A single tyrosine, the only one in its chain, sits in a helix at the binding site of the target, a DUF3553 domain-containing protein from Desulfobulbales. The site also takes in a tryptophan, a glutamate and several lysines.

Target sequence: MTSLLHAGENVRHNKKADWGIGKIVTVEKGGTIRVIFEGNKNVSIAKGSKYLTRIPTVSEKEGPKK

The binder is an antibody Fv, with each chain numbered sequentially.

Starting design: VH: EVQLLESGPELVRLGASVKVSCKASGYTFTDSAMYWVKQSHGKSLEWIGYIFPVNRRTSYNQKFKGKATLTVDKSSSTAFMHLNSLTSEDSAVYYCAREILDDNLYDSLYYWGQGTSVTVSS VL: DIVMTQAAPSVPVTPGESVSISCRSSKSLLDDTGKNFLYWFLQRPGQSPQLLIYRASKRASGVPDRFSGSGSGTAFTLRISKVEAEDVGVYYCMQDFEDPDTFGGGTKLDVK

Predicted complex (target, then binder):
Amino acid sequence: MTSLLHAGENVRHNKKADWGIGKIVTVEKGGTIRVIFEGNKNVSIAKGSKYLTRIPTVSEKEGPKK
Amino acid sequence: EVQLLESGPELVRLGASVKVSCKASGYTFTDSAMYWVKQSHGKSLEWIGYIFPVNRRTSYNQKFKGKATLTVDKSSSTAFMHLNSLTSEDSAVYYCAREILDDNLYDSLYYWGQGTSVTVSS
Amino acid sequence: DIVMTQAAPSVPVTPGESVSISCRSSKSLLDDTGKNFLYWFLQRPGQSPQLLIYRASKRASGVPDRFSGSGSGTAFTLRISKVEAEDVGVYYCMQDFEDPDTFGGGTKLDVK
Repeated sequence: MTSLLHAGENVRHNKKADWGIGKIVTVEKGGTIRVIFEGNKNVSIAKGSKYLTRIPTVSEKEGPKK
Repeated sequence: EVQLLESGPELVRLGASVKVSCKASGYTFTDSAMYWVKQSHGKSLEWIGYIFPVNRRTSYNQKFKGKATLTVDKSSSTAFMHLNSLTSEDSAVYYCAREILDDNLYDSLYYWGQGTSVTVSS
Repeated sequence: DIVMTQAAPSVPVTPGESVSISCRSSKSLLDDTGKNFLYWFLQRPGQSPQLLIYRASKRASGVPDRFSGSGSGTAFTLRISKVEAEDVGVYYCMQDFEDPDTFGGGTKLDVK
């Protein structure tokens, strides 16, 4: 179900909701993920896939919704 | 001070279900993942899984998928573990534990509740 | 799953002596920033586990400096100098490098 995280994806931090939406810059081989959150907050997150949740891009046609 | 207070001992029958609670106080509930751990008599500890209260994201040890369900109630700062279809192998002490990830995002610290004894009888 | 092995199920010790407890992991716990995701817990009789050491070598708040951790990668050691009677219990190593978190089988410290 959960796919691997990749550079360029939008994420939220599972414990720092006030950091807003972040964009993944790099995913290191050892699991550290560098992210830039709103306000130009640049952080490196050890075990990044545990603490980051991808915000799905509208990748499928959602269709009109009321 | 920070506390994790688990519900009291449970004596339950084979095939029944049980729900163990873990009430958190002394910290912002949504800032920490909540872990659940099983300890059978005279045996080591096994992680059941964890839940992030902020978004309810869970991860389960494969061994406990289908057996355990983790939920939270943010308004009461309480985490729950539901165990279904109980067998004698489910008799154990169950701990909740909070993970704190400090501001530098490197140091996970674990603080444990007092444990809930679950005894499954026929 | 990462297997955590504590080869010694128990270690006898006399108060005032030092002891070392070993832990090995089936996979390196060292990440790409140089951190080891290895923890030591003490479970005293009748109590829940208590965190002693995190990141292989850092003492948790309130833990006396007679407890120290060392090691990296796949081999780790907890050293207890000048053991006191209150140090009795079972010592567990744990990794949270990858899910699921896993524990060693425990090493009981038999304080005479």

All structures and outcomes described here are predictions from a structural model, plausible but untested by experiment.

In the first round, light-chain Thr33Lys, in CDR-L1, is expected to raise affinity for the target. The starting design cannot be placed on the target with confidence, whereas the variant docks with its new lysine forming a salt bridge to target Glu28 and resting against target Thr32. Pairing with this acidic strand residue plausibly helps fix the binder's orientation. The variant becomes the running best.

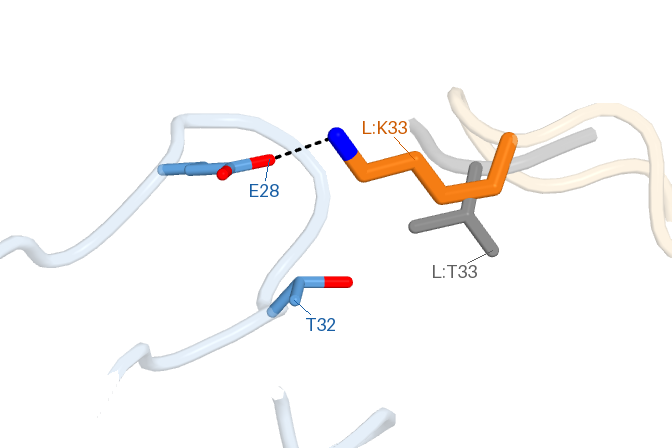
Light-chain Thr33Lys beside target Glu28 and Thr32, with the old side chain in gray, the new one in orange and target residues in blue. In every panel, a dashed line is a polar contact in that particular model; the description keeps to bonds found in a majority of the models.

In terms of binding, heavy-chain Asn104Tyr, in CDR-H3, presumably puts the binder on par with the running best. The asparagine only grazes target Ser44, and the tyrosine finds no lasting partner, so the position seems to contribute little. Light-chain Phe37 also loses contact with target Ala46, at no evident cost. The replacement is not kept.

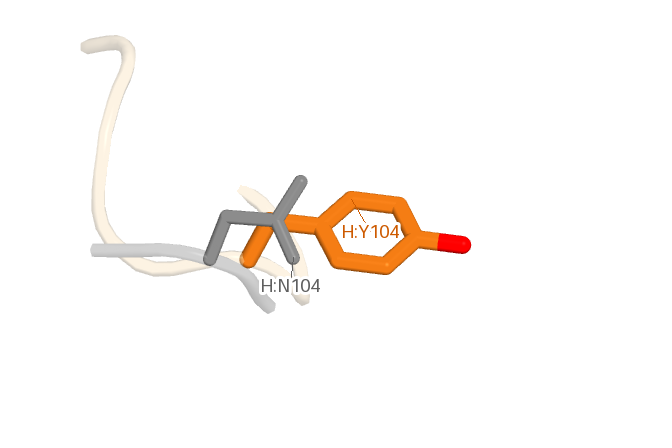
Heavy-chain Asn104Tyr, with no target residue near enough to be drawn.

Carrying heavy-chain Ser32Arg, in CDR-H1, the design is probably a far weaker binder than the running best. The serine lies just within reach of target Lys15, and with arginine no reliable binding mode emerges. A long cationic side chain may both crowd and repel that lysine. Serine stays.

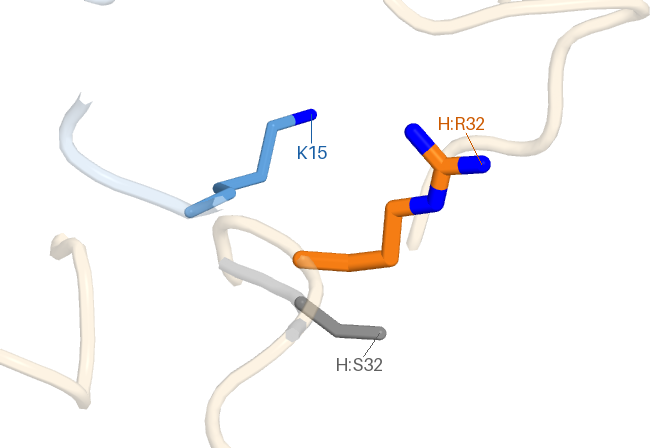
Heavy-chain Ser32Arg beside target Lys15.

Probably, light-chain Asp96Asn, in CDR-L3, leaves the binder holding the target about as tightly. The aspartate meets target Lys47 through a salt bridge and a backbone hydrogen bond. Asparagine preserves the backbone bond and trades the salt bridge for a hydrogen bond, suggesting that a neutral polar partner suffices. The running best retains aspartate.

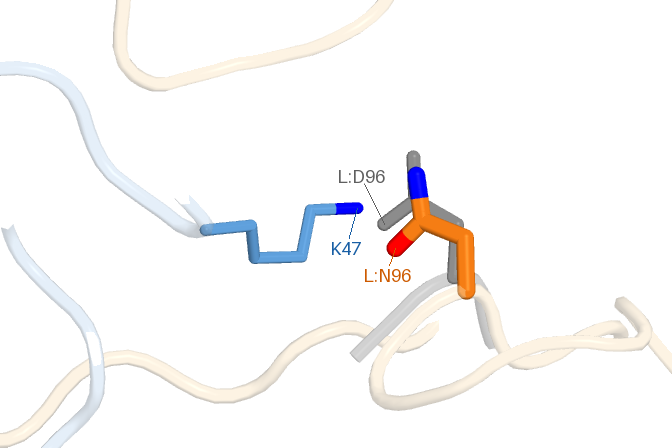
Light-chain Asp96Asn beside target Lys47.

With heavy-chain Tyr50Phe, in CDR-H2, affinity will probably decrease. The tyrosine lies against target Lys50, and without its hydroxyl the binder has no well-defined position on the target. The contacts do not explain this, since the hydroxyl has no identified bond to the target. The replacement is dropped.

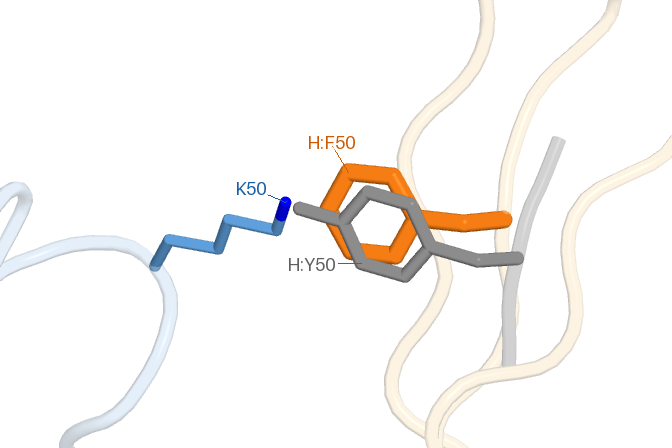
Heavy-chain Tyr50Phe beside target Lys50.

Heavy-chain Tyr106Ile, in CDR-H3, is expected to leave affinity essentially intact. The ring covers target Ser44 and Ala46, while isoleucine makes no persistent contact. Packing against these small side chains appears to be worth little. The running best is unchanged.

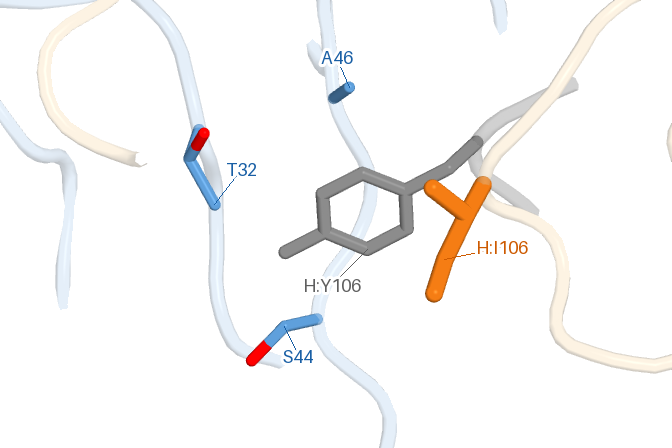
Heavy-chain Tyr106Ile with target Thr32, Ser44 and Ala46.

Heavy-chain Leu101Gly, also in CDR-H3, presumably makes binding far superior to that of the running best. Leucine presses against target Lys15 and Tyr51, whereas glycine merely brushes Lys15, and the gains appear further along the loop. Heavy-chain Asp103 now forms a salt bridge with target Lys16 and leans on target Trp19, while heavy-chain Leu105 moves from Trp19 to target Tyr51. Less bulk and a freer backbone may let the loop settle into a better fit. The glycine is carried forward.

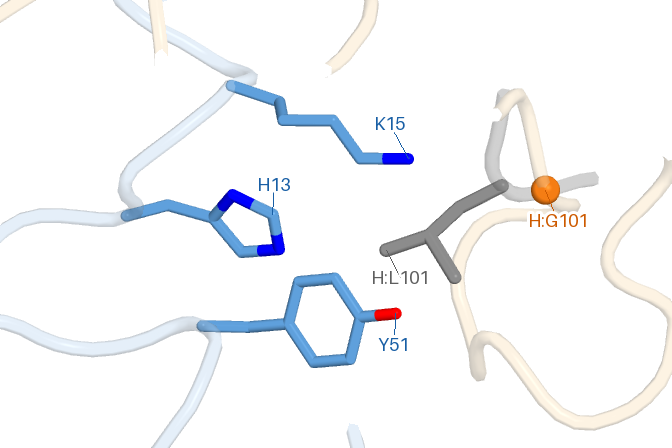
Heavy-chain Leu101Gly with target His13, Lys15 and Tyr51.

Carrying heavy-chain Asp103Arg in the same loop, the design is probably a weaker binder than the running best. The aspartate's contacts with target Lys16 and Trp19 vanish, and arginine finds no steady substitute, as might be expected of a charge reversal facing a lysine. Heavy-chain Leu105 slips back from target Tyr51 to Trp19, and light-chain Asp32 shifts its hydrogen bond from target Thr32 to the backbone of target Gly30. The replacement is set aside.

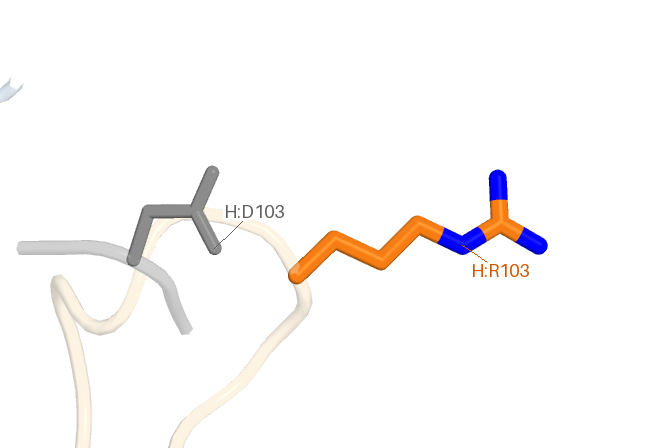
Heavy-chain Asp103Arg, with the old binder laid onto the new pose and no target residue near enough to be drawn.

Probably, heavy-chain Tyr50Gln leaves the binder holding the target less tightly. Glutamine scarcely reaches target Lys50, against which the ring rests, and heavy-chain Val54 parts from target Asn14. Light-chain Asp99 and Asp101 gain salt bridges to Lys50, and heavy-chain Leu105 meets target Ile45, but these gains apparently do not repay the lost packing. Tyrosine stays.

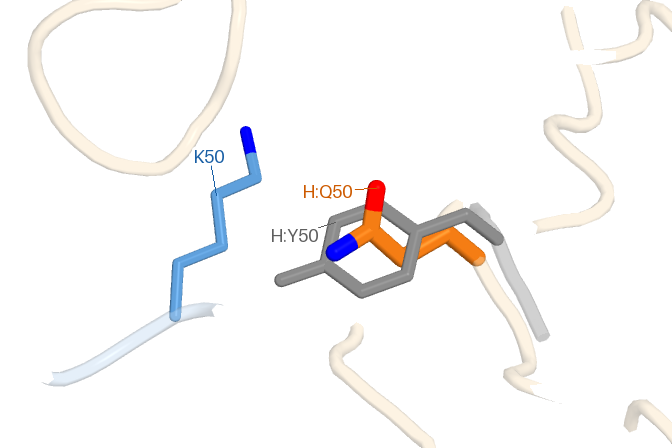
Heavy-chain Tyr50Gln beside target Lys50.

With heavy-chain Glu99Asp, in CDR-H3, affinity will probably fall sharply. Both acids form a salt bridge with target Lys15, but only glutamate also hydrogen-bonds to target Tyr51 and lies against it. Heavy-chain Asp103 loses target Lys16 and Trp19 as well, and heavy-chain Leu105 loses Tyr51. The charge is the same, so glutamate's extra methylene seems to supply the reach that organizes the loop. Glutamate is retained.

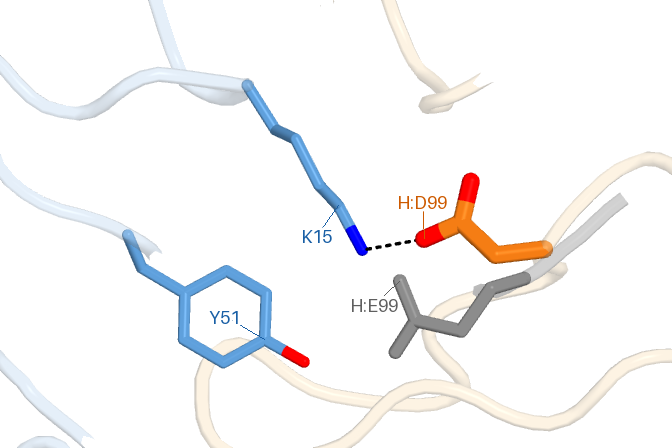
Heavy-chain Glu99Asp with target Lys15 and Tyr51.

Heavy-chain Ala33Tyr, in CDR-H1, is expected to lower affinity greatly. Alanine just skims target Lys15. Tyrosine contacts target Lys15, Lys50 and Tyr51 and hydrogen-bonds to target Asn14 and the Lys50 backbone, but the whole binder shifts. Despite further new contacts, including a salt bridge from heavy-chain Glu99 to Lys50, heavy-chain Phe52 comes away from Tyr51, and heavy-chain Val54 from Asn14 and Lys15. The large ring seems to win its contacts by displacing a better arrangement, and it is not kept.

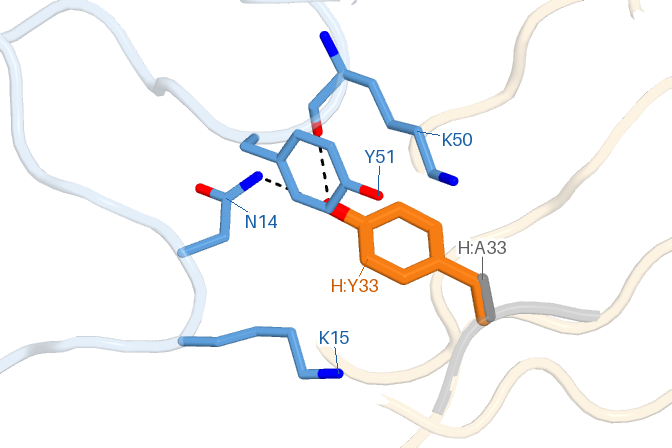
Heavy-chain Ala33Tyr with target Asn14, Lys15, Lys50 and Tyr51, the old binder laid onto the new pose.

In terms of binding, heavy-chain Val54Asp, in CDR-H2, presumably makes the binder inferior to the running best. Valine nestles against Asn14 and Lys15 in a target loop. Aspartate makes only glancing contact with target Asn14 and Ala17, and heavy-chain Asp103 loses its packing against target Trp19. Even beside a lysine, nonpolar surface appears more useful here than negative charge. The replacement is discarded.

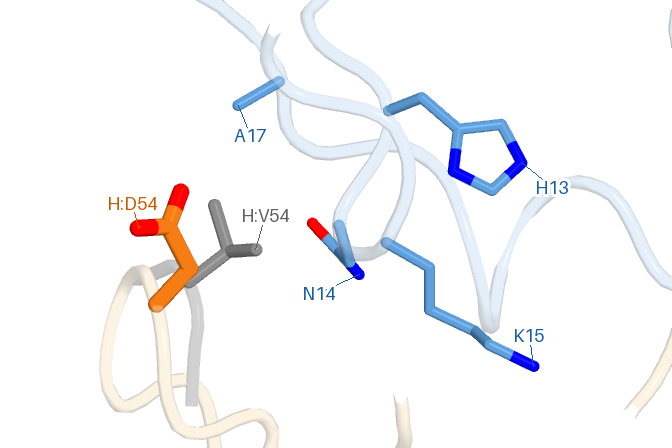
Heavy-chain Val54Asp with target His13, Asn14, Lys15 and Ala17.

Carrying heavy-chain Asn55Asp, next along CDR-H2, the design is probably a much weaker binder than the running best. The asparagine hydrogen-bonds to target Asn14, whereas the aspartate variant cannot be docked reliably. The two side chains have nearly the same shape, which points to the lost hydrogen-bond donor or the added charge. Asparagine stays.

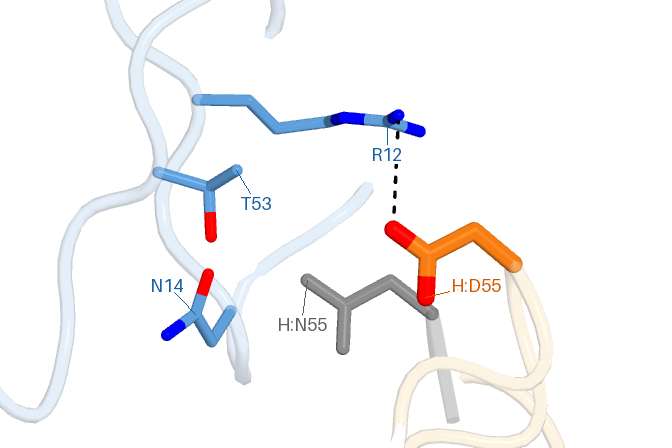
Heavy-chain Asn55Asp with target Arg12, Asn14 and Thr53.

Probably, heavy-chain Tyr50Lys leaves the binder holding the target far less tightly. The ring that supports target Lys50 gives way to a like charge, and no dependable complex results. Repulsion may explain why lysine fares especially badly, while the losses with phenylalanine and glutamine suggest that the position needs both ring and hydroxyl. Tyrosine is again retained.

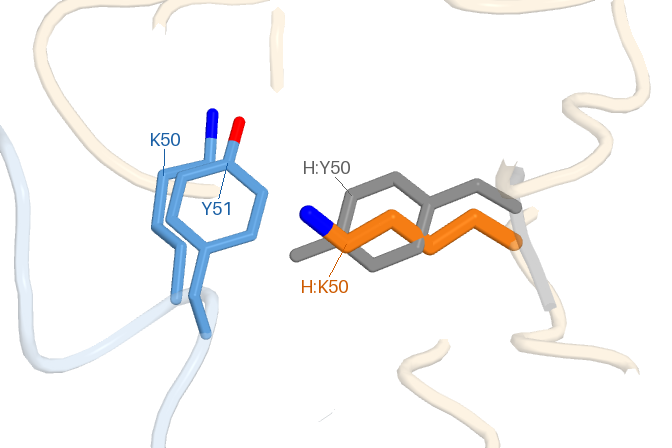
Heavy-chain Tyr50Lys with target Lys50 and Tyr51.

With heavy-chain Arg57Gln, in CDR-H2, affinity will probably stay about the same. Arginine hydrogen-bonds to target Thr53 and to the backbone of target Ser49 and Leu52. Glutamine rests on target Asn14 instead, and heavy-chain Asn55 takes over from heavy-chain Val54 in packing against that residue. The new contacts may offset the old, or the arginine's bonds may offer little over bonds to water. The running best keeps arginine.

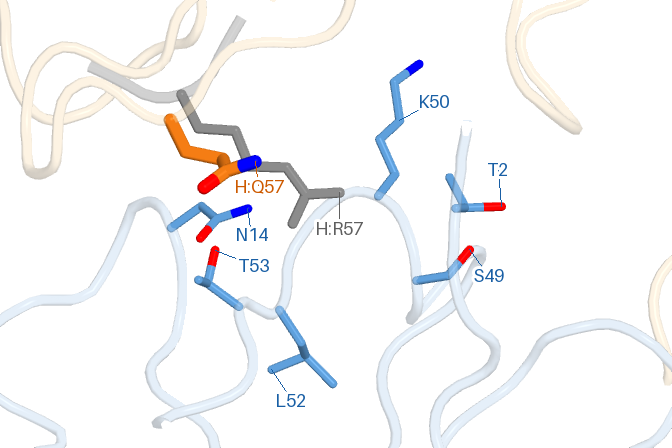
Heavy-chain Arg57Gln with target Thr2, Asn14, Ser49, Lys50, Leu52 and Thr53.

Heavy-chain Val54Leu is expected to raise affinity for the target. Leucine preserves valine's contacts with target Asn14 and Lys15 and extends to target Ala17, while heavy-chain Asn55 gains packing against Asn14. Together with the aspartate result, this suggests a position that rewards nonpolar surface with a little more reach. The replacement is kept.

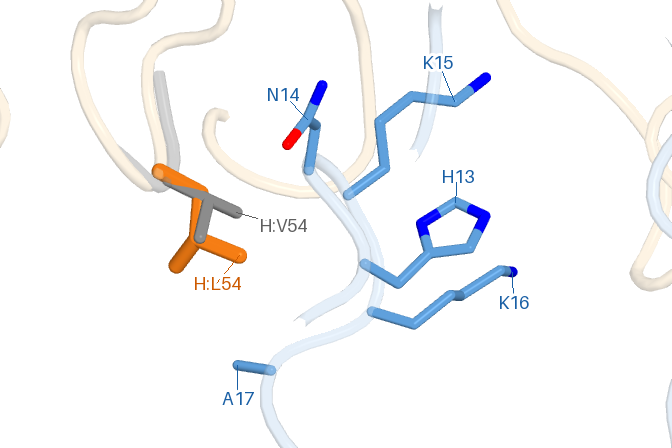
Heavy-chain Val54Leu with target His13, Asn14, Lys15, Lys16 and Ala17.

The best design overall combines light-chain Thr33Lys with heavy-chain Leu101Gly and Val54Leu. It is predicted to bind far better than the starting design, with moderate confidence in the modelled interface.

Final design: VH: EVQLLESGPELVRLGASVKVSCKASGYTFTDSAMYWVKQSHGKSLEWIGYIFPLNRRTSYNQKFKGKATLTVDKSSSTAFMHLNSLTSEDSAVYYCAREIGDDNLYDSLYYWGQGTSVTVSS VL: DIVMTQAAPSVPVTPGESVSISCRSSKSLLDDKGKNFLYWFLQRPGQSPQLLIYRASKRASGVPDRFSGSGSGTAFTLRISKVEAEDVGVYYCMQDFEDPDTFGGGTKLDVK

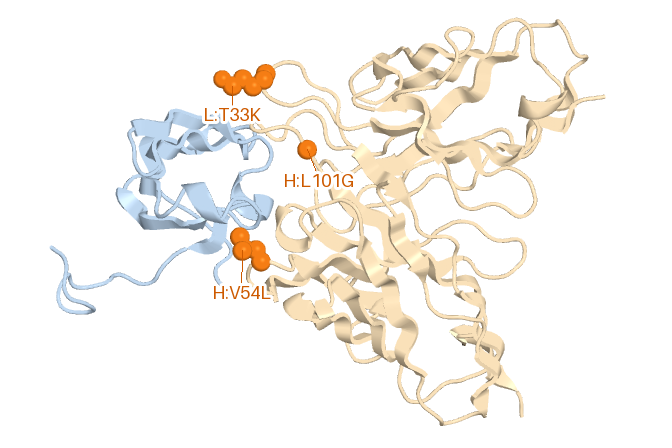
The whole final complex, with the target in pale blue, the binder in pale orange and the side chains that differ from the start as orange spheres.

The predictions favor a binder whose heavy chain grips target Asn14, Lys15, Lys50 and Tyr51. In CDR-H3, this means glutamate at position 99, long enough to engage both Lys15 and Tyr51, and glycine at 101, which appears to let heavy-chain Asp103 reach target Lys16 and Trp19 and heavy-chain Leu105 reach Tyr51. In CDR-H2, it means tyrosine at 50 against Lys50, leucine at 54 across the Asn14 loop, and asparagine at 55 bonded to Asn14. Heavy-chain Phe52 also spans this patch, though no round tests it. On the light chain, the predictions favor lysine at 33 opposite target Glu28, and accept either aspartate or asparagine at 96 opposite target Lys47.

Heavy-chain positions 57, 104 and 106 tolerate the replacements tried. The predictions disfavor bulky side chains at heavy-chain 32, 33 and 101, a shorter acid at 99, and positive charge at 32, 50 and 103, which face target lysines. They also disfavor aspartate at heavy-chain 54 and 55: rich in lysine as this target is, it appears to reward negative charge only where the geometry suits it.